# Shaping a nanobody against a DUF484 family protein

The target is a DUF484 family protein from Pasteurellaceae, possibly a single domain of it. The site combines helical surface, rich in aromatic and aliphatic side chains, with neighbouring loops, and carries several charged groups.

Target sequence: MQKQSLTPTDIIDYLTQHKDFFLHHPEILDELNLHHTQNNTLSLVEMQLDRQRHRIQELEAELEKFTQLAIQNSDIFLGLLPLQQQLSQAHNLTEGIQKLDQWVKKFELQQAKILLFTDAWQKGESLTDEVWLDRKAFEIVRLERFGLRRFYLGQMTHKEKTMLFLPEEFPIGSVACCLLGGKTSQKPTALLLFSARDERHFHNGQDTEFLKHLVDIVTLHLGRWVDSFKKA

Starting nanobody (VHH): QVQLVESGGGLVQPGGSLRLSCAASGFSLEWRGLYWVRQAPGKGPEWLSHMSLFGASTKYTDSVKGRFTISRDNAKNTLYLQMNSLKPDDTAVYYCVAKKVGLGGSDYWGQGTQVTVSS

Computed backbone of the complex, before any changes:
């Protein structure tokens, strides 16, 4: 087995043939002793200073991203706290929907609705027919709009809107639709709807992190409001 | 009609103070993430300060921390930036921004107000 030793000439030849070596391997500059100054060539010190400047700029950009995420998470929490307080004061689904609807007015929304799938709950005398949704009729919408996701944000056809909204609730420009309940092996039990008159208020590709937490809060209270309606 | 309108800019000597106002109409500032942004000649925008929903917290970039204070008046639906110990480097057009949070609609920007710090 031959032990190979590099000579200074070998290193010089390699670097001469790979003049951008330090651009592709900038980390090695942090370990080199740069005591010698090359008056007539681009200085390795100048390259290292430029590299450090770019690294600082990158780190500052990452810090700003993290700060913005922290601000966003704080705002999500602060926006949801008043809702949790209001929903805790509601004694039934009708009161809960009323509190939710009042809360969404702060966001320039038209309304909020909760629709219950008829196969998930026992129909109670205190709930009107308008809150019930037939799962079989909705399945086409679920497949086309949701697919494997639990949220749909965007526009709907007139036919889809008439399934979900009452005539007096029109016009409907855009919607956010959220499936409630039914995680692991269980079917969703309800549909949470928000509507806006502006066709562009909700759109595909919007961040859903706020909605995810909102859904968890509403699902918890929904179970409390309709627990007495479980099927026997 | 949705609007953000900045005012209170002008010419001030180094070391001086200004208070910028940003009046909102057509929507409530309370349910928005609120920002002040400035753009100096030949530079990119700099996000100076943030006020969270309900005014629960505030944050500042290092260049203005301790000198600038973001505040608001809910009754007037107005955001403020108190600027103290002004430096020539603070010369810029200042914008207020109301960013949507949660289910909110569009982000809104004001038209900007000029602040000039010179002798």
């Amino acid at each position: 087995m031959q032990k190979q030793s590099l000579t200074p000439t070998d290193i010089i030849d390699y670097l001469t043939q790979h003049k951008d070596f330090f651009l592709h391997h900038p980390e090695i500059l942090d370990e080199l002793n740069l005591h010698h100054t090359q008056n007539n060539t681009l200085s390795l010190v100048e390259m290292q200073l430029d590299r450090q400047r770019h690294r600082i700029q990158e780190l500052e950009a990452e810090l700003e991203k993290f700060t913005q995420l922290a601000i966003q998470n704080s705002d999500i929490f602060l926006g949801l706290l008043p809702l949790q307080q209001q929903l805790s004061q509601a004694h039934n689904l009708t009161e809960g929907i009323q509190k939710l609807d009042q809360w969404v007015k702060k966001f320039e929304l038209q309304q909020a609705k909760i629709l219950l799938f008829t196969d998930a709950w026992q129909k109670g005398e205190s709930l009107t027919d308008e809150v019930w949704l037939d799962r079989k009729a909705f399945e086409i919408v679920r497949l086309e709009r949701f697919g494997l996701r639990r949220f749909y944000l965007g526009q709907m056809t007139h036919k889809e809107k008439t399934m979900l909204f009452l005539p007096e609730e029109f016009p409907i420009g855009s919607v956010a639709c959220c499936l409630l309940g039914g995680k692991t092996s269980q079917k969703p039990t309800a549909l949470l709807l928000f509507s806006a008159r502006d066709e562009r208020h909700f759109h595909n590709g919007q961040d859903t992190e706020f909605l995810k937490h909102l859904v968890d809060i509403v699902t918890l209270h929904l179970g409390r409001w309709v627990d007495s309606f479980k099927k026997a | 009609q949705v609007q953000l309108v900045e005012s209170g800019g002008g010419l001030v000597q180094p070391g001086g103070s200004l208070r910028l106002s940003c009046a909102a109409s057509g929507f409530s500032l309370e349910w928005r993430g609120l920002y002040w942004v400035r753009q100096a000649p030949g530079k990119g925008p700099e996000w100076l300060s943030h006020m969270s929903l309900f005014g629960a917290s505030t944050k500042y970039t290092d260049s203005v921390k301790g000198r600038f204070t973001i505040s608001r008046d809910n009754a007037k639906n107005t955001l403020y930036l108190q600027m103290n110990s002004l430096k020539p480097d603070d010369t810029a057009v200042y914008y207020c921004v109301a960013k949507k949070v949660g289910l909110g609609g569009s982000d809104y920007w004001g038209q900007g107000t000029q602040v000039t710090v010179s002798s």

Structures and outcomes here all come from computer prediction, with nothing measured in an assay. Residues are numbered sequentially along each chain, without an antibody numbering scheme. Each trial is built on and compared with the working design, the best so far. Substitutions are always in the binder.

## Helical contacts across the binding loops

Trial 1. What happens with asparagine in place of His50 and isoleucine in place of Leu53? In CDR2, His50 touches target Ile71, while Leu53 rests on target Asp75 and Leu78 and hydrogen-bonds to Asp75 through its backbone.

Prediction: Affinity is essentially unchanged, and the working design stays. Both new residues keep these contacts, which suggests that isoleucine offers similar nonpolar bulk.

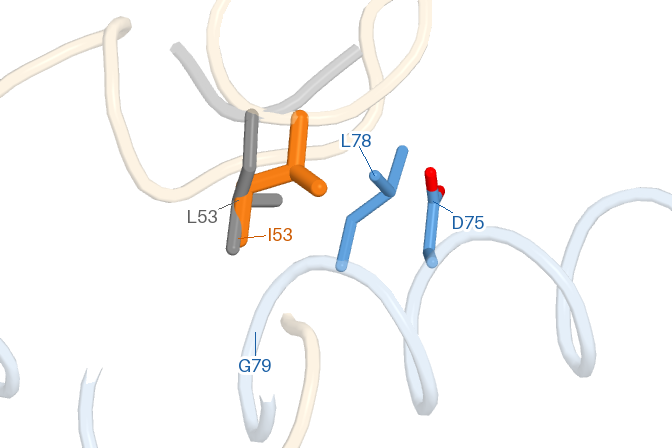
Isoleucine in place of Leu53 near target Asp75, Leu78 and Gly79, with the old side chain gray, the new one orange and target residues blue. Dashes in these pictures mark polar contacts in a single prediction; the text follows the consensus of the predictions, so the two can differ.

Trial 2. What about asparagine in place of Phe54 and tyrosine in place of Leu103? Phe54 covers target Leu78 and Pro82. In CDR3, Leu103 nestles among target Trp103, Phe107, Leu109, Phe194, Phe210 and Leu211, its backbone bonded to His201.

Prediction: Affinity is lower. Asn54 loses Pro82, and Tyr103 shifts toward target Leu153, Phe202 and Gln206, hydrogen-bonding to the backbone of Asp207 and Thr208. Leu53 also loses its backbone bond. The new bonds probably cannot repay the lost nonpolar packing, though either substitution could be responsible.

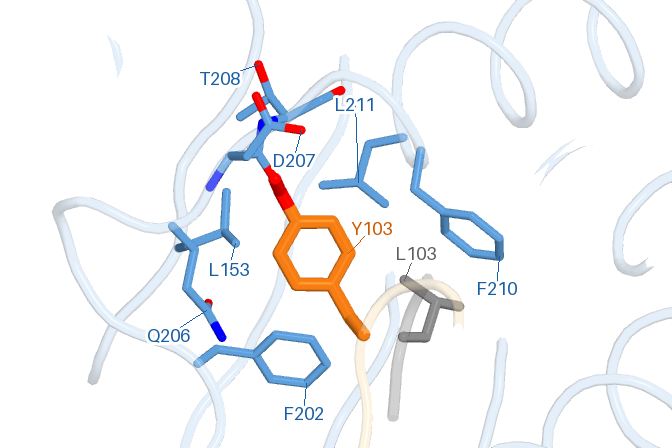
Tyrosine in place of Leu103, with target Leu153, Phe202, Asp207, Thr208 and Phe210.

Trial 3. How does the binder fare with phenylalanine in place of Trp31 and leucine in place of Gly102? Trp31, in CDR1, spans target Pro82, Trp103, Lys106 and Phe107; Gly102 only grazes target Phe210.

Prediction: The pair brings a loss. Leu102 reaches target Ile76, Phe107 and Phe210, but Phe31 retains only Lys106 and Phe107. The smaller ring may cover too little, or leucine may crowd CDR3.

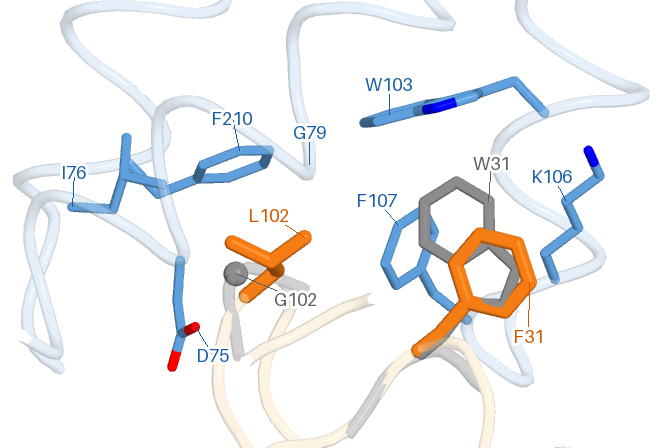
Phenylalanine in place of Trp31 and leucine in place of Gly102, with target Ile76, Trp103, Lys106, Phe107 and Phe210.

Trial 4. What does tyrosine in place of Leu53 do, where leucine meets target Asp75 and Leu78?

Prediction: Affinity falls. Tyr53 still touches Asp75 but loses Leu78 and the backbone hydrogen bond. A long, flat ring seems to fit poorly where a compact branched chain sits.

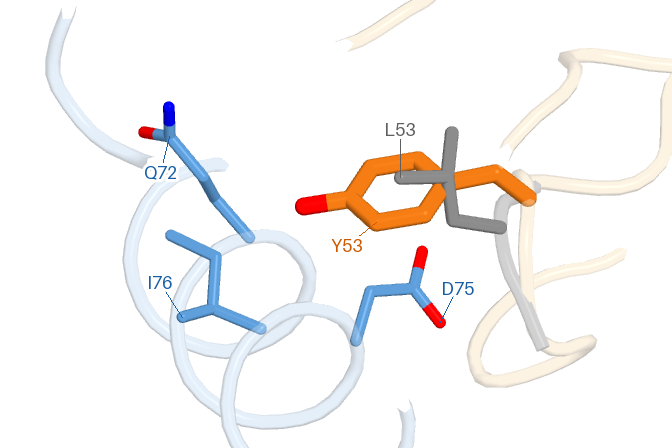
Tyrosine in place of Leu53 near target Gln72, Asp75 and Ile76, with the old binder overlaid on the new pose.

## Charged residues around the rim

Trial 5. What follows from arginine in place of Lys99 and serine in place of Lys100? In CDR3, Lys99 has no lasting contact, and Lys100 brushes target His203 and Gln206.

Prediction: Affinity is higher, and this becomes the working design. Arg99 merely skims target Gln68, and Ser100 has no stable partner. Nearby, binder Val101 now meets target Phe107, and binder Gly105 forms a backbone-to-backbone bond with target His201, although Leu103 loses Phe194 and Leu211. The benefit may come from the loop resettling, and neither substitution can be credited alone.

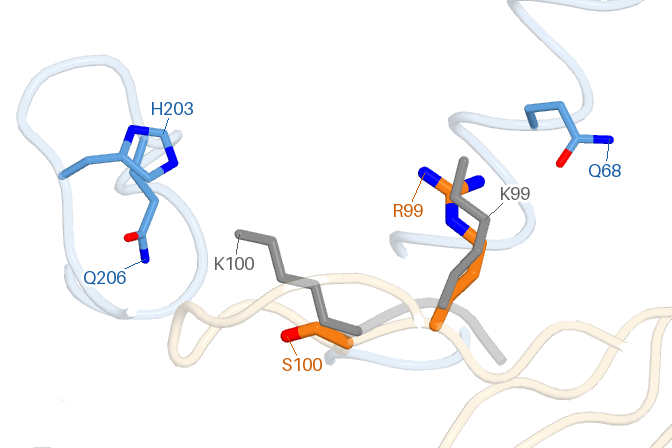
Arginine in place of Lys99 and serine in place of Lys100, with target Gln68, His203 and Gln206.

Trial 6. What about lysine in place of Ser28 and glutamine in place of Arg32? In CDR1, Ser28 lightly touches target Glu108, with which Arg32 forms a salt bridge.

Prediction: The loss is large. Neutral Gln32 makes no persistent contact, and Lys28 only grazes Glu108. The broken salt bridge is the likely cause, and a positive charge at 28 evidently does not replace it.

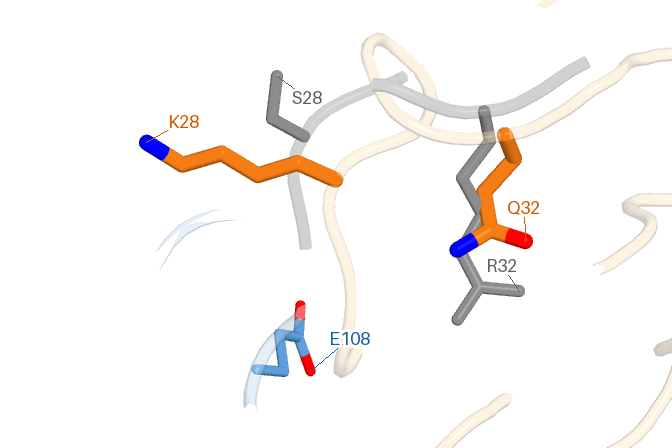
Lysine in place of Ser28 and glutamine in place of Arg32, with target Glu108.

Trial 7. What is the effect of aspartate in place of Lys59, a CDR2 residue lying against target Ile71?

Prediction: Affinity holds about level, and Lys59 stays. Asp59 loses the contact and reverses the charge, so this position appears to contribute little.

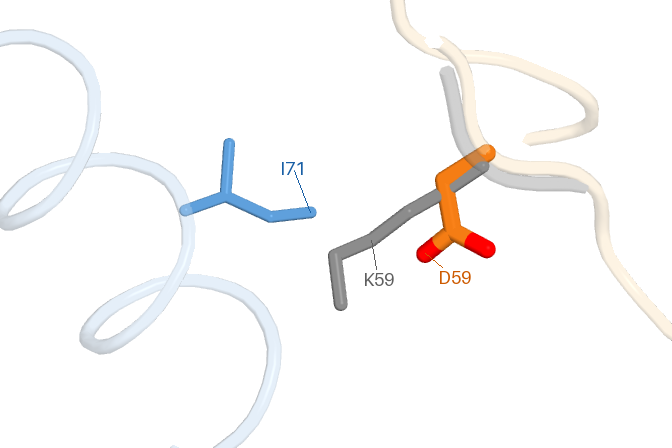
Aspartate in place of Lys59, with target Ile71.

## CDR3 beside the target's phenylalanines

Trial 8. What happens with proline in place of Val101, which touches target Phe107?

Prediction: There is a gain, and Pro101 joins Arg99 and Ser100 in the working design. Proline contacts target Asp75, Phe107 and Phe210. Its compact ring probably fits snugly between them, and it may also steady the loop by restricting backbone rotation.

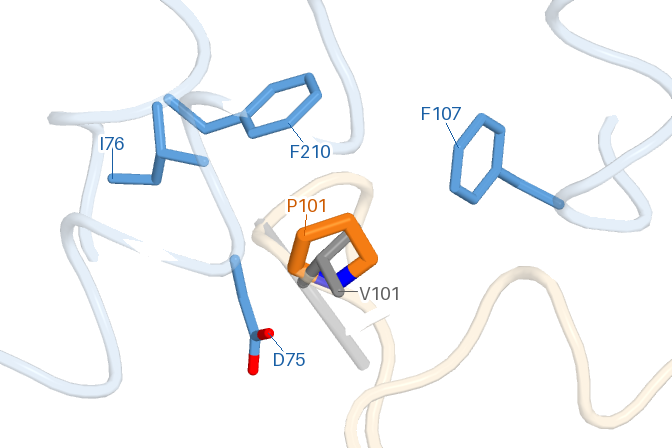
Proline in place of Val101, with target Asp75, Ile76, Phe107 and Phe210.

Trial 9. And tyrosine in place of Gly102, which makes glancing contact with target Gln206 and Phe210?

Prediction: Affinity drops. Tyr102 lies against target Asp75, Ile76, Phe107 and Phe210, while Pro101 loses all its contacts. The tyrosine apparently displaces its neighbour. Together with trial 3, this suggests that bulk suits position 102 poorly.

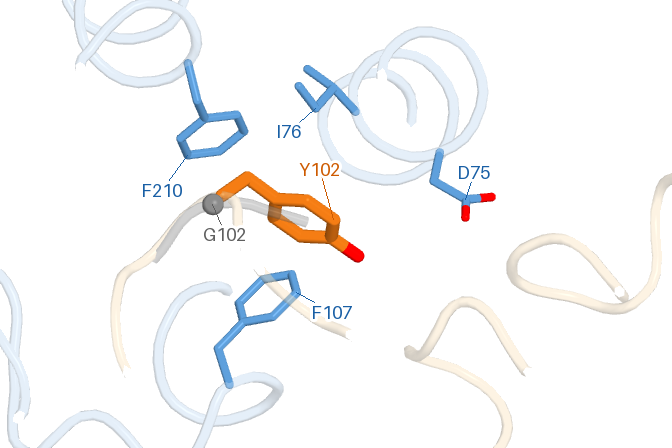
Tyrosine in place of Gly102, with target Asp75, Ile76, Phe107 and Phe210.

## The helical face and its adjoining loop

Trial 10. What comes of alanine in place of Leu53, the residue resting on target Asp75 and Leu78?

Prediction: Affinity is much lower. Ala53 keeps the backbone bond but neither packing contact, and the binder shifts. Phe54 moves onto target Asp75 and Gly79, Trp31 leaves target Pro82, and His50 loses target Ile71 and Asp75. Leucine's bulk likely props the binder in position.

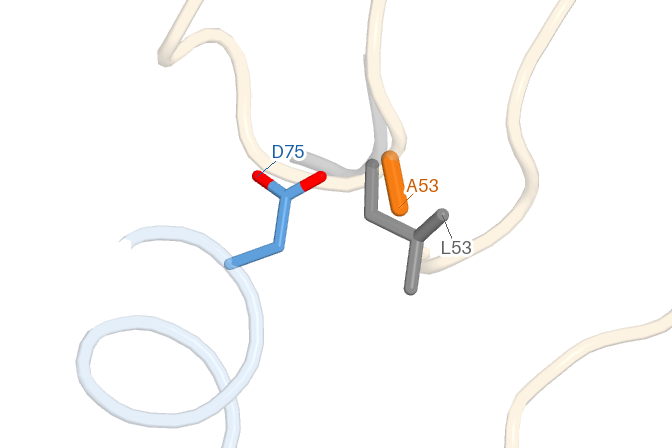
Alanine in place of Leu53 beside target Asp75, with the old binder overlaid on the new pose.

Trial 11. How does tryptophan in place of Phe54 fare over target Leu78 and Pro82, which the phenyl ring covers?

Prediction: The result is a loss. Trp54 touches the same residues, so the contacts do not explain it.

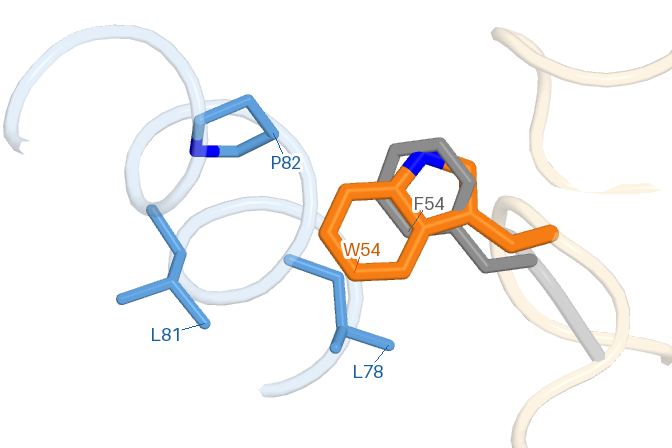
Tryptophan in place of Phe54, with target Leu78, Leu81 and Pro82.

Trial 12. What about tyrosine in place of Trp31, which stretches across target Pro82, Trp103, Lys106 and Phe107?

Prediction: Affinity is lower. Like phenylalanine earlier, tyrosine keeps Lys106 and Phe107 but misses Pro82 and Trp103. Spanning this patch seems to take tryptophan's broad, fused rings.

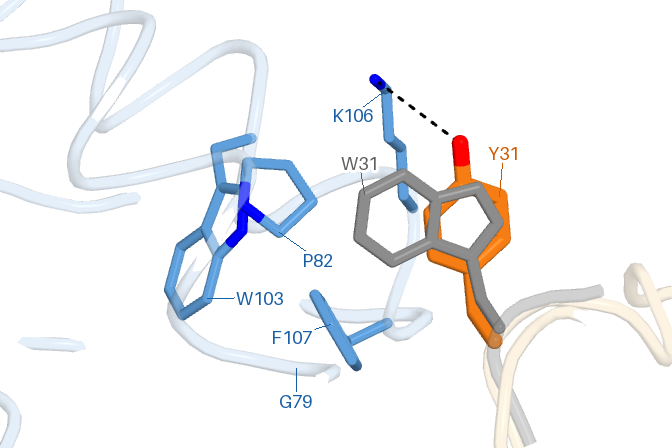
Tyrosine in place of Trp31, with target Pro82, Trp103, Lys106 and Phe107.

Trial 13. What does asparagine in place of Pro101 do, where proline meets target Asp75, Phe107 and Phe210?

Prediction: Affinity declines. Asn101 holds only Phe107. A polar amide probably suits these aromatic surroundings less well, and it lacks proline's backbone restraint.

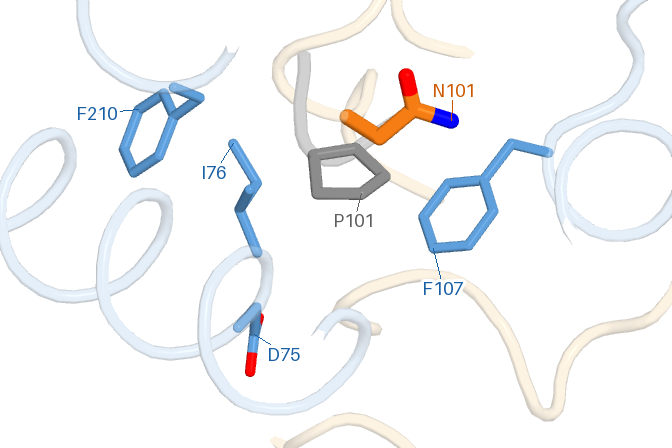
Asparagine in place of Pro101, with target Asp75, Ile76, Phe107 and Phe210.

Trial 14. What happens with lysine in place of Arg32 and phenylalanine in place of Pro101? Besides its salt bridge, Arg32 now lies on target Phe107 and hydrogen-bonds to the backbone of target Lys106. Pro101 touches target Asp75, Phe107 and Phe210.

Prediction: A large loss follows. Lys32 keeps only the salt bridge, and Phe101 trades Phe107 for target Ile76. Trp31 also loses Pro82, and Leu53 loses Leu78. Lysine lacks arginine's flat, hydrogen-bonding tip, and phenylalanine may be too bulky, but their effects cannot be separated.

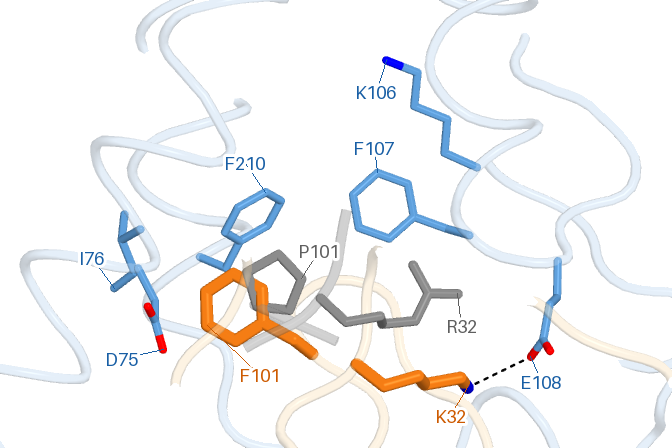
Phenylalanine in place of Pro101 and lysine in place of Arg32, with target Asp75, Ile76, Lys106, Phe107, Glu108 and Phe210.

Trial 15. What about tyrosine in place of Phe54, whose ring rests on target Leu78 and Pro82?

Prediction: Affinity is far lower. Tyr54 keeps both contacts and adds a hydrogen bond to Leu78's backbone, while binder Trp31 loses target Trp103. Accommodating the hydroxyl may disturb nearby packing, though the contacts hardly account for so large a loss.

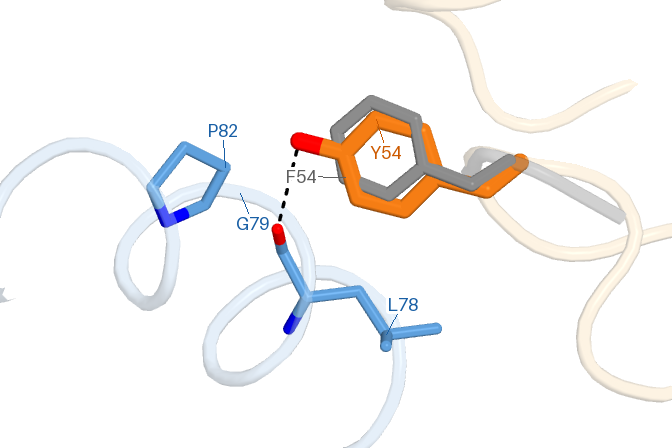
Tyrosine in place of Phe54, with target Leu78, Gly79 and Pro82.

## What this target wants from a binder

The best design overall carries Arg99, Ser100 and Pro101. Its interface is modelled with confidence, and its predicted affinity is far higher than that of the starting nanobody.

Final sequence: QVQLVESGGGLVQPGGSLRLSCAASGFSLEWRGLYWVRQAPGKGPEWLSHMSLFGASTKYTDSVKGRFTISRDNAKNTLYLQMNSLKPDDTAVYYCVARSPGLGGSDYWGQGTQVTVSS

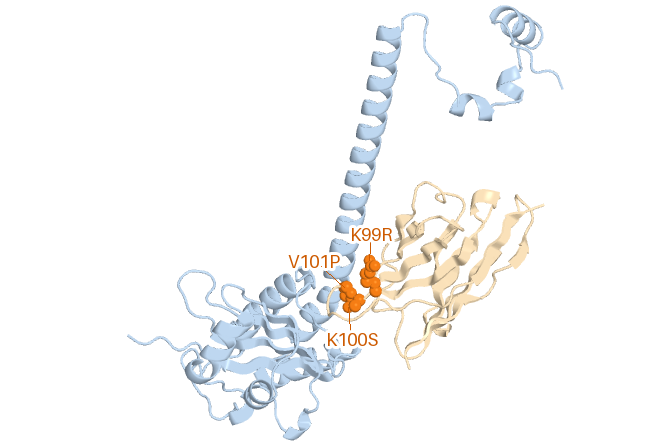
The final complex, with the target pale blue, the binder pale orange and side chains that differ from the start as orange spheres.

The predictions favor closely fitted nonpolar contacts. In CDR1, that means tryptophan at 31, spanning target Pro82 to Phe107, accompanied by arginine at 32 for target Glu108. In CDR2, they favor a branched aliphatic residue at 53 and phenylalanine at 54, both against target Leu78. Position 59 appears tolerant.

In CDR3, they favor the Arg99 and Ser100 pair, proline at 101, glycine at 102 and leucine at 103 in the target's aromatic cluster. The evidence for Arg32 and Leu103 comes only from paired substitutions.

The predictions argue against smaller rings at 31, alanine or tyrosine at 53, enlarged rings at 54, a polar amide at 101 and bulk at 102. An added hydrogen bond or contact is no assurance of a predicted gain when it disturbs the packing around it.